# Tracing mutations in an antibody Fv designed against Lipoprotein

The target is Lipoprotein: MRWSFFGLVGLMSLSAAAPMASAAEDYAVLIISRERLEVPTNCEIGLYIQDQLAGRLFQEQSTSFNLPAGNVSLRLKLLPGQSPGCLPGLLAPPAQNITLKVGDVRKLRIAQGPEGMYLKPAALEY

The starting Fv, with heavy chain (HC) and light chain (LC) each numbered sequentially: VH: QVQLVQSGAEVKKPGSSVKVSCKASGGTFSNKIIHWVRQAPGQGLEWMGEILPRSGRTDYNQRFKGRVTITADESTSTAYMELSSLRSEDTAVYYCARPSSPETDLAFDIWGQGTLVTVSS VL: DIVMTQTPLSLSVTPGQPASISCRSSQSVLFGNVVNLLHWYLQKPGQSPQLLIYEASNRLSGVPDRFSGSGSGTDFTLKISRVEAEDVGVYYCMQSLEKPYTFGQGTKLEIK

The two are predicted to dock like this:
């Protein structure tokens, strides 16, 4: 009880200032949107960034990520669920590689193509 | 369907400014990028810049080096392009354009009728 | 800036015959290994540009099926299977992968 309370002031004051400002200038913003009925499934779409599940998108949802500059691997998969038609049995779409630069604000939207779901550039609408 | 109607032709002297308007009707305005493209007589098309009306965010072709200013007024559904320090080389038809749908977001399929700006002494 | 180069700059075609227009970009316009941000416009005499093909190969609704687009990366082609009198005008390719967005110099199509 006493240790967790008394270690408070001296340590907390060091962490707030310089690292946050430096980190804010060293990243890109990636915005991923699922537009209404562009991919007309009731299933969640999983977004994988660097092969890790980073987000889940229902219809009309958007999410954003602060990412380091450099090459980024993106992949979309339907996520399994109890709803009919949410089967992971279709061929997984290939990963897409993009290059981000510091200070980029990039919007991508989920689209349906002949080989499955993919991400394409979209205009920033906000 | 969205339509873009631009202001009328203008004749300007070198060194002056021109402000061309682009009024949208029949659809949403604030959440679609408005682009400006010009065409000198007998020449090709040149992208000048863009605005997102909701945020006022702009991007400009650096060839114009701060001579172009693009603005929007959500209350009137109107975008504006102002070109300053006019030269005779700025004689052109000026177009506004925007997408109609998410599929054409970066290919702009709705175009205004164009505004001829003539720069002469 | 990505430079877009069209060939030929002028094309004279007998009605009913095919036409083909090439567009080459100085850098790939393929986004994320999947989508080419390359578009084709027609400007008929005295008119504003009109979009024909977006993303290399997709016809805009209302565009006749005699128009088709193909290609990927840096090399793209617009084909008209049977030229009609109403197809007269200047054809432009445009890339929207990187700002500033850039157009080809245009290909004027005329009827012989």
């Amino acid at each position: 009880m006493r240790w967790s309370f008394f270690g408070l002031v001296g340590l907390m004051s060091l962490s707030a200032a310089a690292p946050m400002a430096s980190a804010a200038e060293d990243y890109a913003v990636l915005i991923i949107s699922r537009e209404r009925l562009e991919v007309p499934t009731n299933c969640e779409i999983g977004l994988y960034i660097q092969d890790q599940l980073a987000g889940r998108l229902f219809q009309e949802q958007s999410t954003s990520f602060n990412l380091p500059a450099g090459n980024v691997s993106l992949r979309l998969k339907l996520l399994p669920g109890q709803s009919p038609g949410c089967l992971p049995g279709l061929l997984a779409p290939p990963a897409q590689n993009i290059t981000l630069k510091v200070g980029d604000v990039r919007k991508l939207r989920i689209a349906q193509g002949p080989e499955g779901m993919y991400l394409k550039p979209a205009a920033l609408e906000y | 369907q969205v339509q873009l109607v631009q202001s009328g032709a203008e004749v300007k002297k070198p060194g002056s400014s021109v402000k061309v308007s682009c009024k949208a009707s029949g659809g949403t305005f604030s959440n679609k990028i408005i682009h400006w493209v010009r065409q000198a007589p007998g020449q090709g098309l040149e992208w000048m810049g863009e605005i997102l009306p909701r945020s006022g965010r702009t991007d400009y072709n650096q060839r114009f080096k701060g001579r172009v200013t693009i603005t929007a007024d959500e209350s009137t559904s109107t975008a504006y392009m102002e070109l300053s320090s006019l030269r005779s080389e700025d004689t052109a038809v000026y177009y506004c354009a925007r997408p109609s749908s998410p599929e054409t977001d970066l290919a702009f399929d709705i175009w205004g009728q164009g505004t001829l700006v003539t720069v002469s002494s | 800036d990505i430079v877009m180069t069209q060939t030929p700059l002028s094309l004279s075609v007998t009605p009913g015959q095919p036409a083909s227009i090439s567009c080459r970009s100085s850098q790939s316009v393929l986004f994320g290994n999947v989508v080419n941000l390359l578009h084709w416009y027609l400007q008929k005499p005295g008119q504003s540009p009109q979009l024909l093909i977006y993303e290399a190969s997709n016809r805009l609704s209302g565009v006749p099926d005699r128009f088709s687009g193909s290609g990927s990366g840096t090399d793209f082609t617009l084909k008209i299977s049977r030229v009609e009198a109403e197809d007269v005008g200047v054809y432009y390719c445009m890339q929207s992968l990187e700002k500033p967005y850039t157009f080809g110099q245009g290909t004027k199509l005329e009827i012989k």

Every structure and effect described here comes from a computer prediction of the interface, not from a measurement.

## Step 1: LC G32T

What happens when a glycine in CDR-L1 becomes threonine?

Result: LC G32T is expected to help, and the variant becomes the parent for the next step. Glycine hydrogen-bonds to target Q96 through its backbone, whereas threonine both hydrogen-bonds to Q96 and rests against it. A small polar side chain plausibly suits this glutamine. Elsewhere, HC D105 gains a salt bridge with target R109, and HC L106 meets target A123.

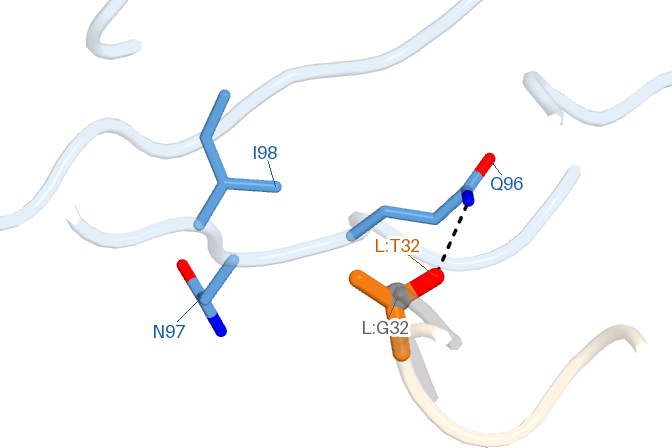
LC G32T, with the old residue in gray, the new one in orange, and target Q96, N97 and I98 in blue. Only one of the repeated predictions is pictured each time, with dashes for its possible hydrogen bonds; the text counts only contacts that most of the models share.

## Step 2: HC S55Y/S101G/P102K

How does the design take a tyrosine in CDR-H2 together with glycine and lysine in CDR-H3?

Result: The combination is expected to help and is carried forward. HC K102 keeps proline's backbone hydrogen bond to target R109 but trades packing there for contact with target E35, an acidic neighbor that may suit lysine. HC Y55 grazes target E125 where serine grazed Y126, and HC position 101 has no lasting contact either way. No single mutation can take the credit.

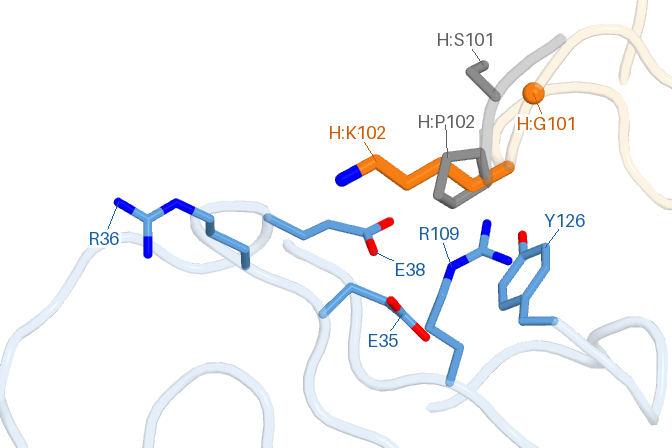
HC P102K and S101G, with target E35, E38 and R109.

## Step 3: LC F31H

Can histidine stand in for phenylalanine in CDR-L1?

Result: This swap is expected to hurt badly. In the parent, LC F31 nestles among target I98, L108, K120 and P121. The variant cannot be placed reliably on the target, so its contacts are unknown, but a smaller, more polar ring probably suits this largely hydrophobic patch poorly.

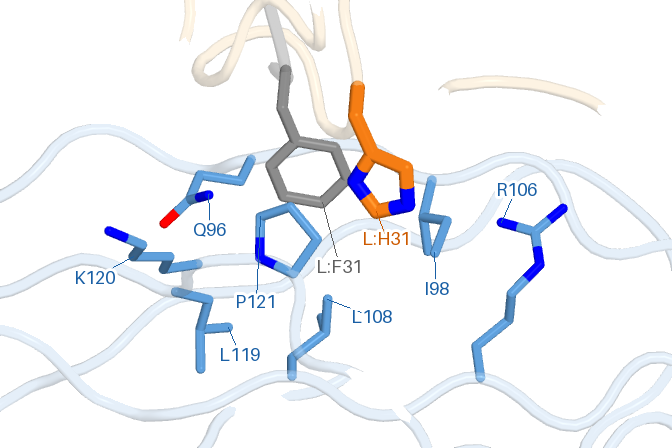
LC F31H, with target I98, L108, K120 and P121.

## Step 4: HC K102P / LC T32G

What if these two positions return to their starting residues?

Result: The double reversion is expected to hurt severely. In the parent, HC K102 contacts target E35 and R109, and LC T32 holds target Q96. The variant has no dependable binding geometry to compare. It retains HC S55Y/S101G, so those mutations alone appear unable to sustain the parent's advantage.

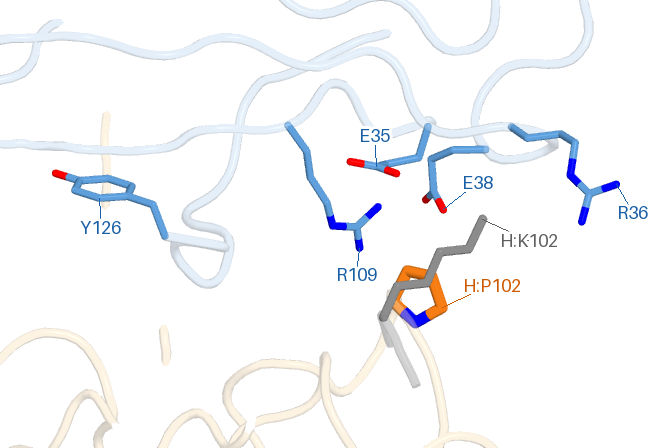
HC K102P, with target E35, E38 and R109.

## Step 5: HC R57K / LC F31T/T32V

What follows when a swap of basic residues in CDR-H2 joins two β-branched replacements in CDR-L1?

Result: Together they are expected to hurt, so the parent stays. LC T31 keeps only target P121 from phenylalanine's patch. LC V32 reaches target I98 and L108 while keeping Q96, and HC K57 touches target V105 instead of L124. Valine may partly cover for the missing ring, but even new salt bridges from HC E103 to target R109 and K120 do not rescue the design.

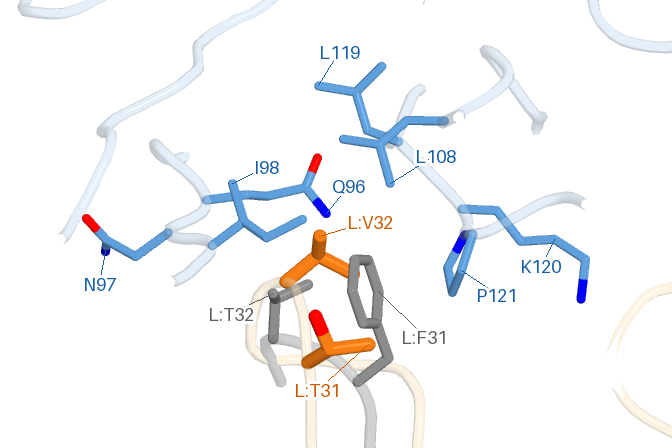
LC F31T/T32V, with target Q96, I98, L108 and P121.

## Step 6: HC I33A/K102L

What comes of shortening a CDR-H1 isoleucine while putting leucine in CDR-H3?

Result: The pair is expected to hurt greatly. Alanine loses HC I33's light touch on target A123 and L124, and HC L106 loses target A122. HC L102 keeps lysine's contacts with target E35 and R109. The missing positive charge may matter, but these modest contact changes do not explain so large a drop.

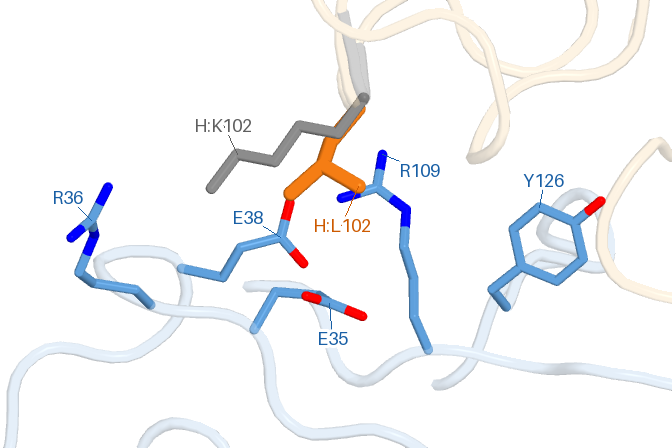
HC K102L, with target E35, E38 and R109.

## Step 7: LC V35W

How does tryptophan fare in place of this CDR-L1 valine?

Result: It is expected to hurt a great deal. LC V35 sits against target K120, while the variant yields no trustworthy arrangement. A reasonable inference is that the site lacks room for an indole ring.

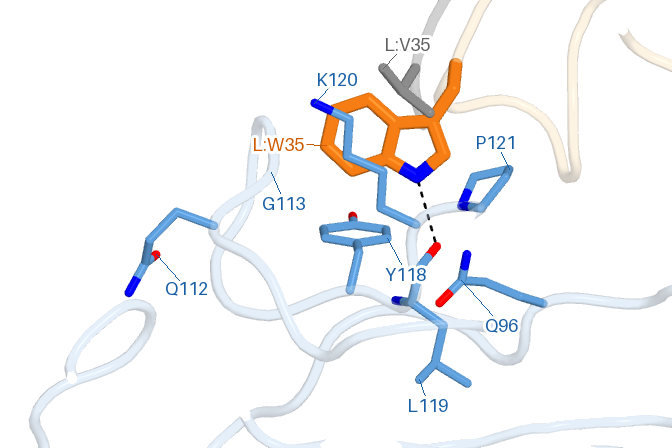
LC V35W, with target Y118, K120 and P121.

## Step 8: HC L52H/K102N / LC V34L

Suppose histidine and asparagine enter the HC loops as an LC valine lengthens: which way does the design go?

Result: These mutations are expected to hurt sharply. HC H52 still meets target E125, and LC L34 still meets target Q96 and Y118. HC N102 keeps the backbone bond to target R109 but lacks lysine's contact with E35. That loss may contribute, though the three effects cannot be separated.

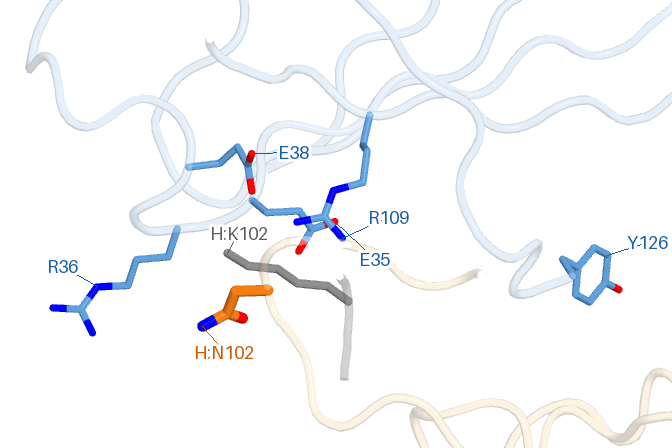
HC K102N, with target E35, E38 and R109.

## Step 9: HC Y55I/R57K/K102P

What about isoleucine and lysine in CDR-H2, with proline in CDR-H3?

Result: The trio is expected to hurt heavily. HC I55 gives up tyrosine's faint contact with target E125, while HC K57 stays on target L124. HC P102 keeps the backbone bond to target R109 and leans on that residue instead of E35. Replacing HC K102 again accompanies a loss, though never in isolation.

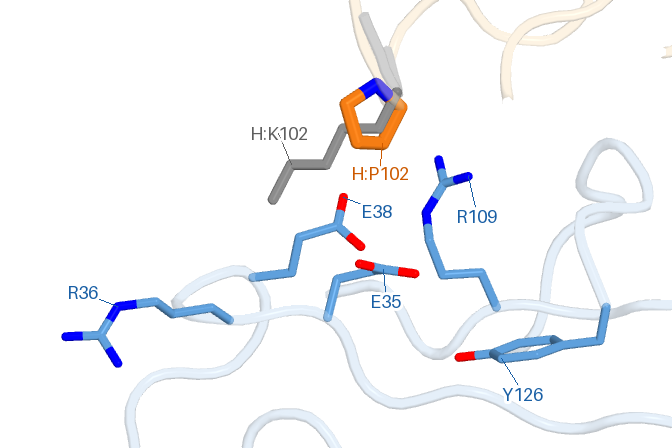
HC K102P, with target E35, R36 and R109.

## Step 10: HC L52V/S100E

What do a shorter hydrophobic residue in CDR-H2 and an added acid in CDR-H3 do?

Result: They are expected to help, and this variant becomes the parent. HC V52 touches target E125 as leucine did, and neither residue at HC position 100 holds a contact. The benefit may be indirect: HC R57 gains a hydrogen bond to the target Y126 backbone, and HC E103 forms a salt bridge with target K120, despite also nearing the like-charged E38.

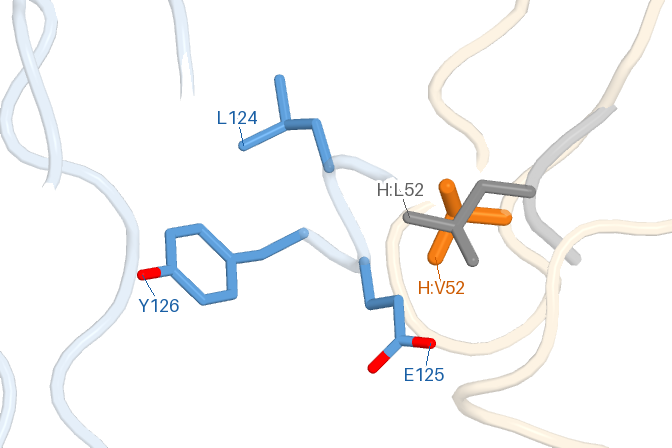
HC L52V, with target L124, E125 and Y126.

## Step 11: HC N31L / LC T32V

What happens if two polar residues turn hydrophobic?

Result: The change is expected to hurt substantially. LC V32 still touches target Q96 but loses threonine's hydrogen bond. HC L31 lies more fully against target E125 than asparagine did, yet the Fv shifts, and HC V52, Y55 and R57 lose contacts along target L124 to Y126. Either mutation could be responsible.

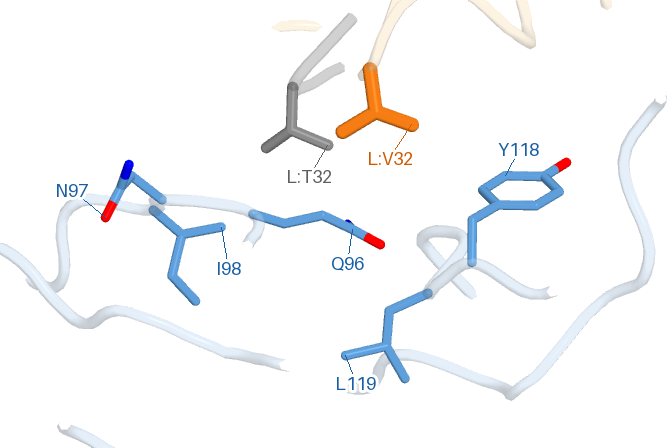
LC T32V, with target Q96, N97 and I98.

## Step 12: LC E55M

How does methionine compare with glutamate in CDR-L2?

Result: The mutation is expected to be roughly neutral, and the parent is retained. The salt bridge from LC E55 to target K120 gives way to a glancing contact. The Fv also shifts, losing CDR-H2 contacts while HC N31 and I33 gain backbone hydrogen bonds with target Y126 and L124, respectively. Gains and losses may cancel.

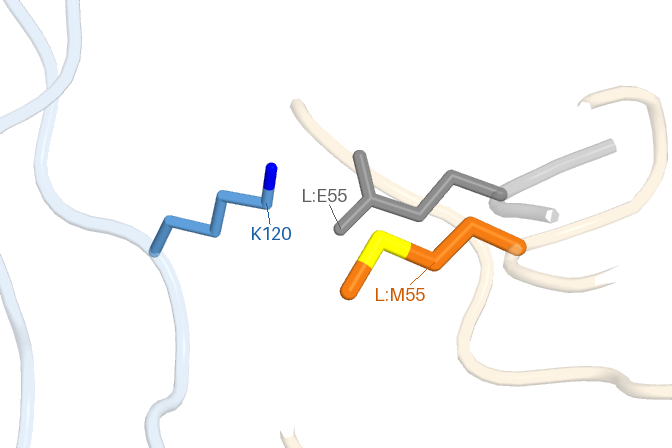
LC E55M, with target K120.

## Step 13: HC D105S / LC L37F

Where do serine in CDR-H3 and phenylalanine in CDR-L1 take the design?

Result: Jointly, they are expected to hurt badly. HC S105 keeps aspartate's hydrogen bond to the target A123 backbone but exchanges packing against A122 and A123 for Y126. LC F37 touches target P121 as leucine did. HC R57 loses its bonds to the backbone of target L124 and Y126, suggesting a disturbed hold on the target's C-terminal stretch.

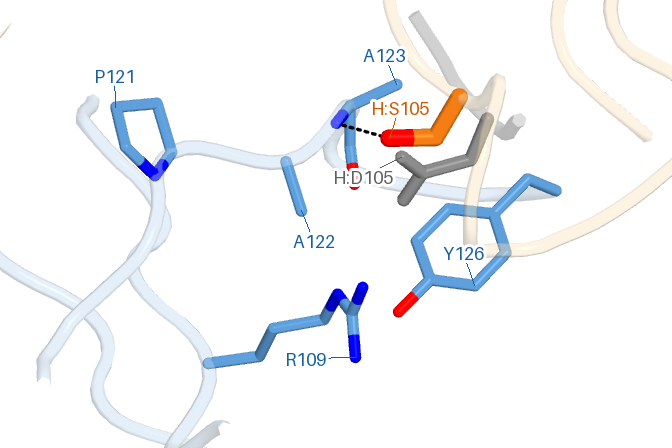
HC D105S, with target A122, A123 and Y126.

## Step 14: LC V35R

What does arginine do at LC position 35?

Result: Arginine is expected to hurt severely. The parent's valine lies against target K120, and no reliable placement emerges for the variant. Charge repulsion is possible, but uncharged tryptophan also fares poorly here, so excess size is the simpler shared explanation.

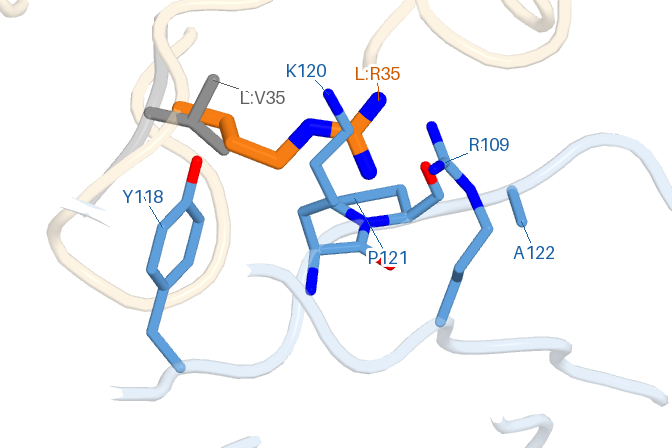
LC V35R laid onto the parent's pose, with target Y118, K120 and P121.

## Step 15: HC K32F/K102E / LC T32I

What if two HC lysines become phenylalanine and glutamate, while LC T32 becomes isoleucine?

Result: This set is expected to hurt greatly. The parent pairs HC K32 with target E125 in a salt bridge, and hydrogen-bonds HC K102's backbone to target R109 and LC T32 to target Q96. The variant's geometry is too uncertain to read. Losing a charge partner and a hydroxyl, while adding an acid near acidic target residues, could all contribute.

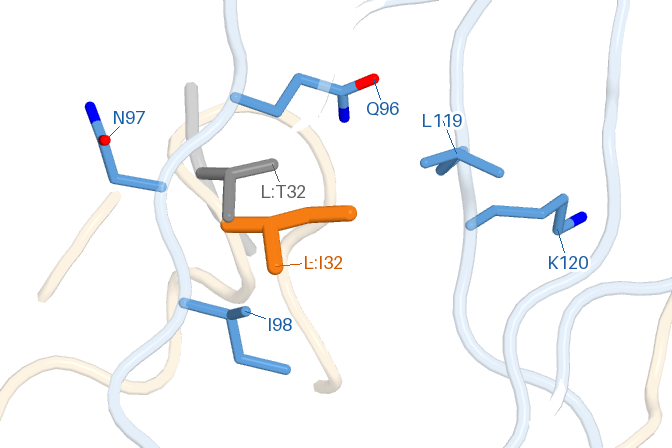
LC T32I, with target Q96, N97 and I98.

## Step 16: HC E103D/D105M

How does CDR-H3 respond when one acid shortens and another becomes methionine?

Result: The two are expected to hurt by a wide margin. HC D103 bridges to target R109 instead of K120 and remains near E38. HC M105 touches target A123 and E125 but lacks aspartate's bond to the A123 backbone. HC R57 again loses its bonds to the target backbone, so the damage may spread beyond the mutated loop.

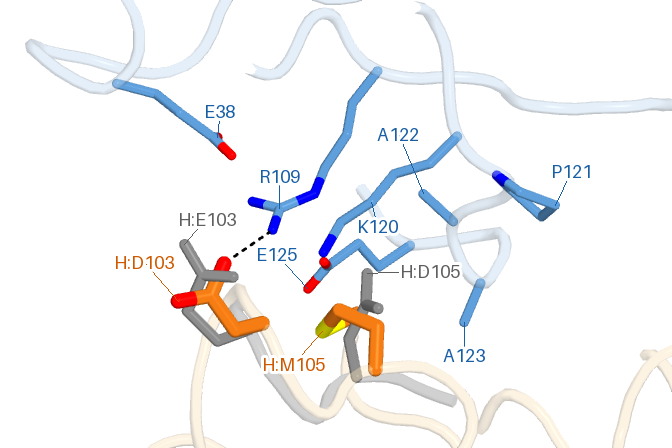
HC E103D/D105M, with target R109, K120, A123 and E125.

## The final design

The best design comes from step 10 and carries HC L52V/S55Y/S100E/S101G/P102K and LC G32T. It is predicted to bind far better than the start, with moderate confidence in the modelled interface.

Its sequence: VH: QVQLVQSGAEVKKPGSSVKVSCKASGGTFSNKIIHWVRQAPGQGLEWMGEIVPRYGRTDYNQRFKGRVTITADESTSTAYMELSSLRSEDTAVYYCARPEGKETDLAFDIWGQGTLVTVSS VL: DIVMTQTPLSLSVTPGQPASISCRSSQSVLFTNVVNLLHWYLQKPGQSPQLLIYEASNRLSGVPDRFSGSGSGTDFTLKISRVEAEDVGVYYCMQSLEKPYTFGQGTKLEIK

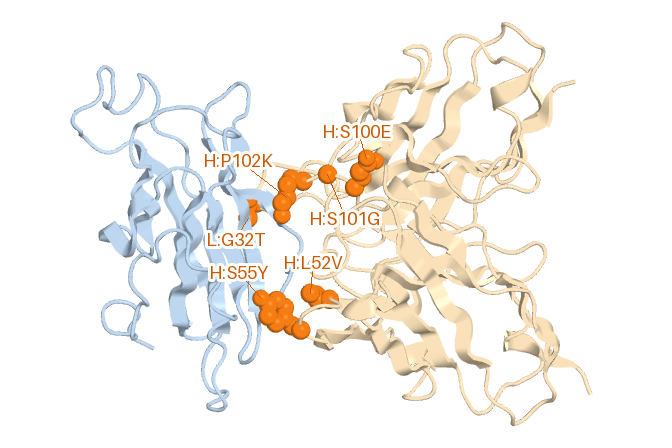
The final complex, with the target in pale blue, the binder in pale orange and side chains that differ from the start as orange spheres.

## What this target wants from a binder

On the target's strands, the predictions favor a closely fitted CDR-L1: phenylalanine at LC 31 for the patch around target I98, L108 and P121, threonine at LC 32 for target Q96, and compact valine at LC 35 beside target K120. Single mutations support each choice. LC V34 and L37 add hydrophobic contact, while LC E55's salt bridge appears replaceable.

Along target A122 to Y126, the favored design places basic HC K32 by E125, packs HC I33, V52, Y55 and L106 against the chain, and hydrogen-bonds the target backbone through HC R57 and D105. It also keeps HC K102 by target R109 and acidic HC E103 by target K120. These preferences are less certain, because every HC mutation comes in a combination.

The predictions disfavor a smaller polar residue at LC 31, bulk at LC 35, and the tested combinations that replace LC T32, HC K102 or HC D105.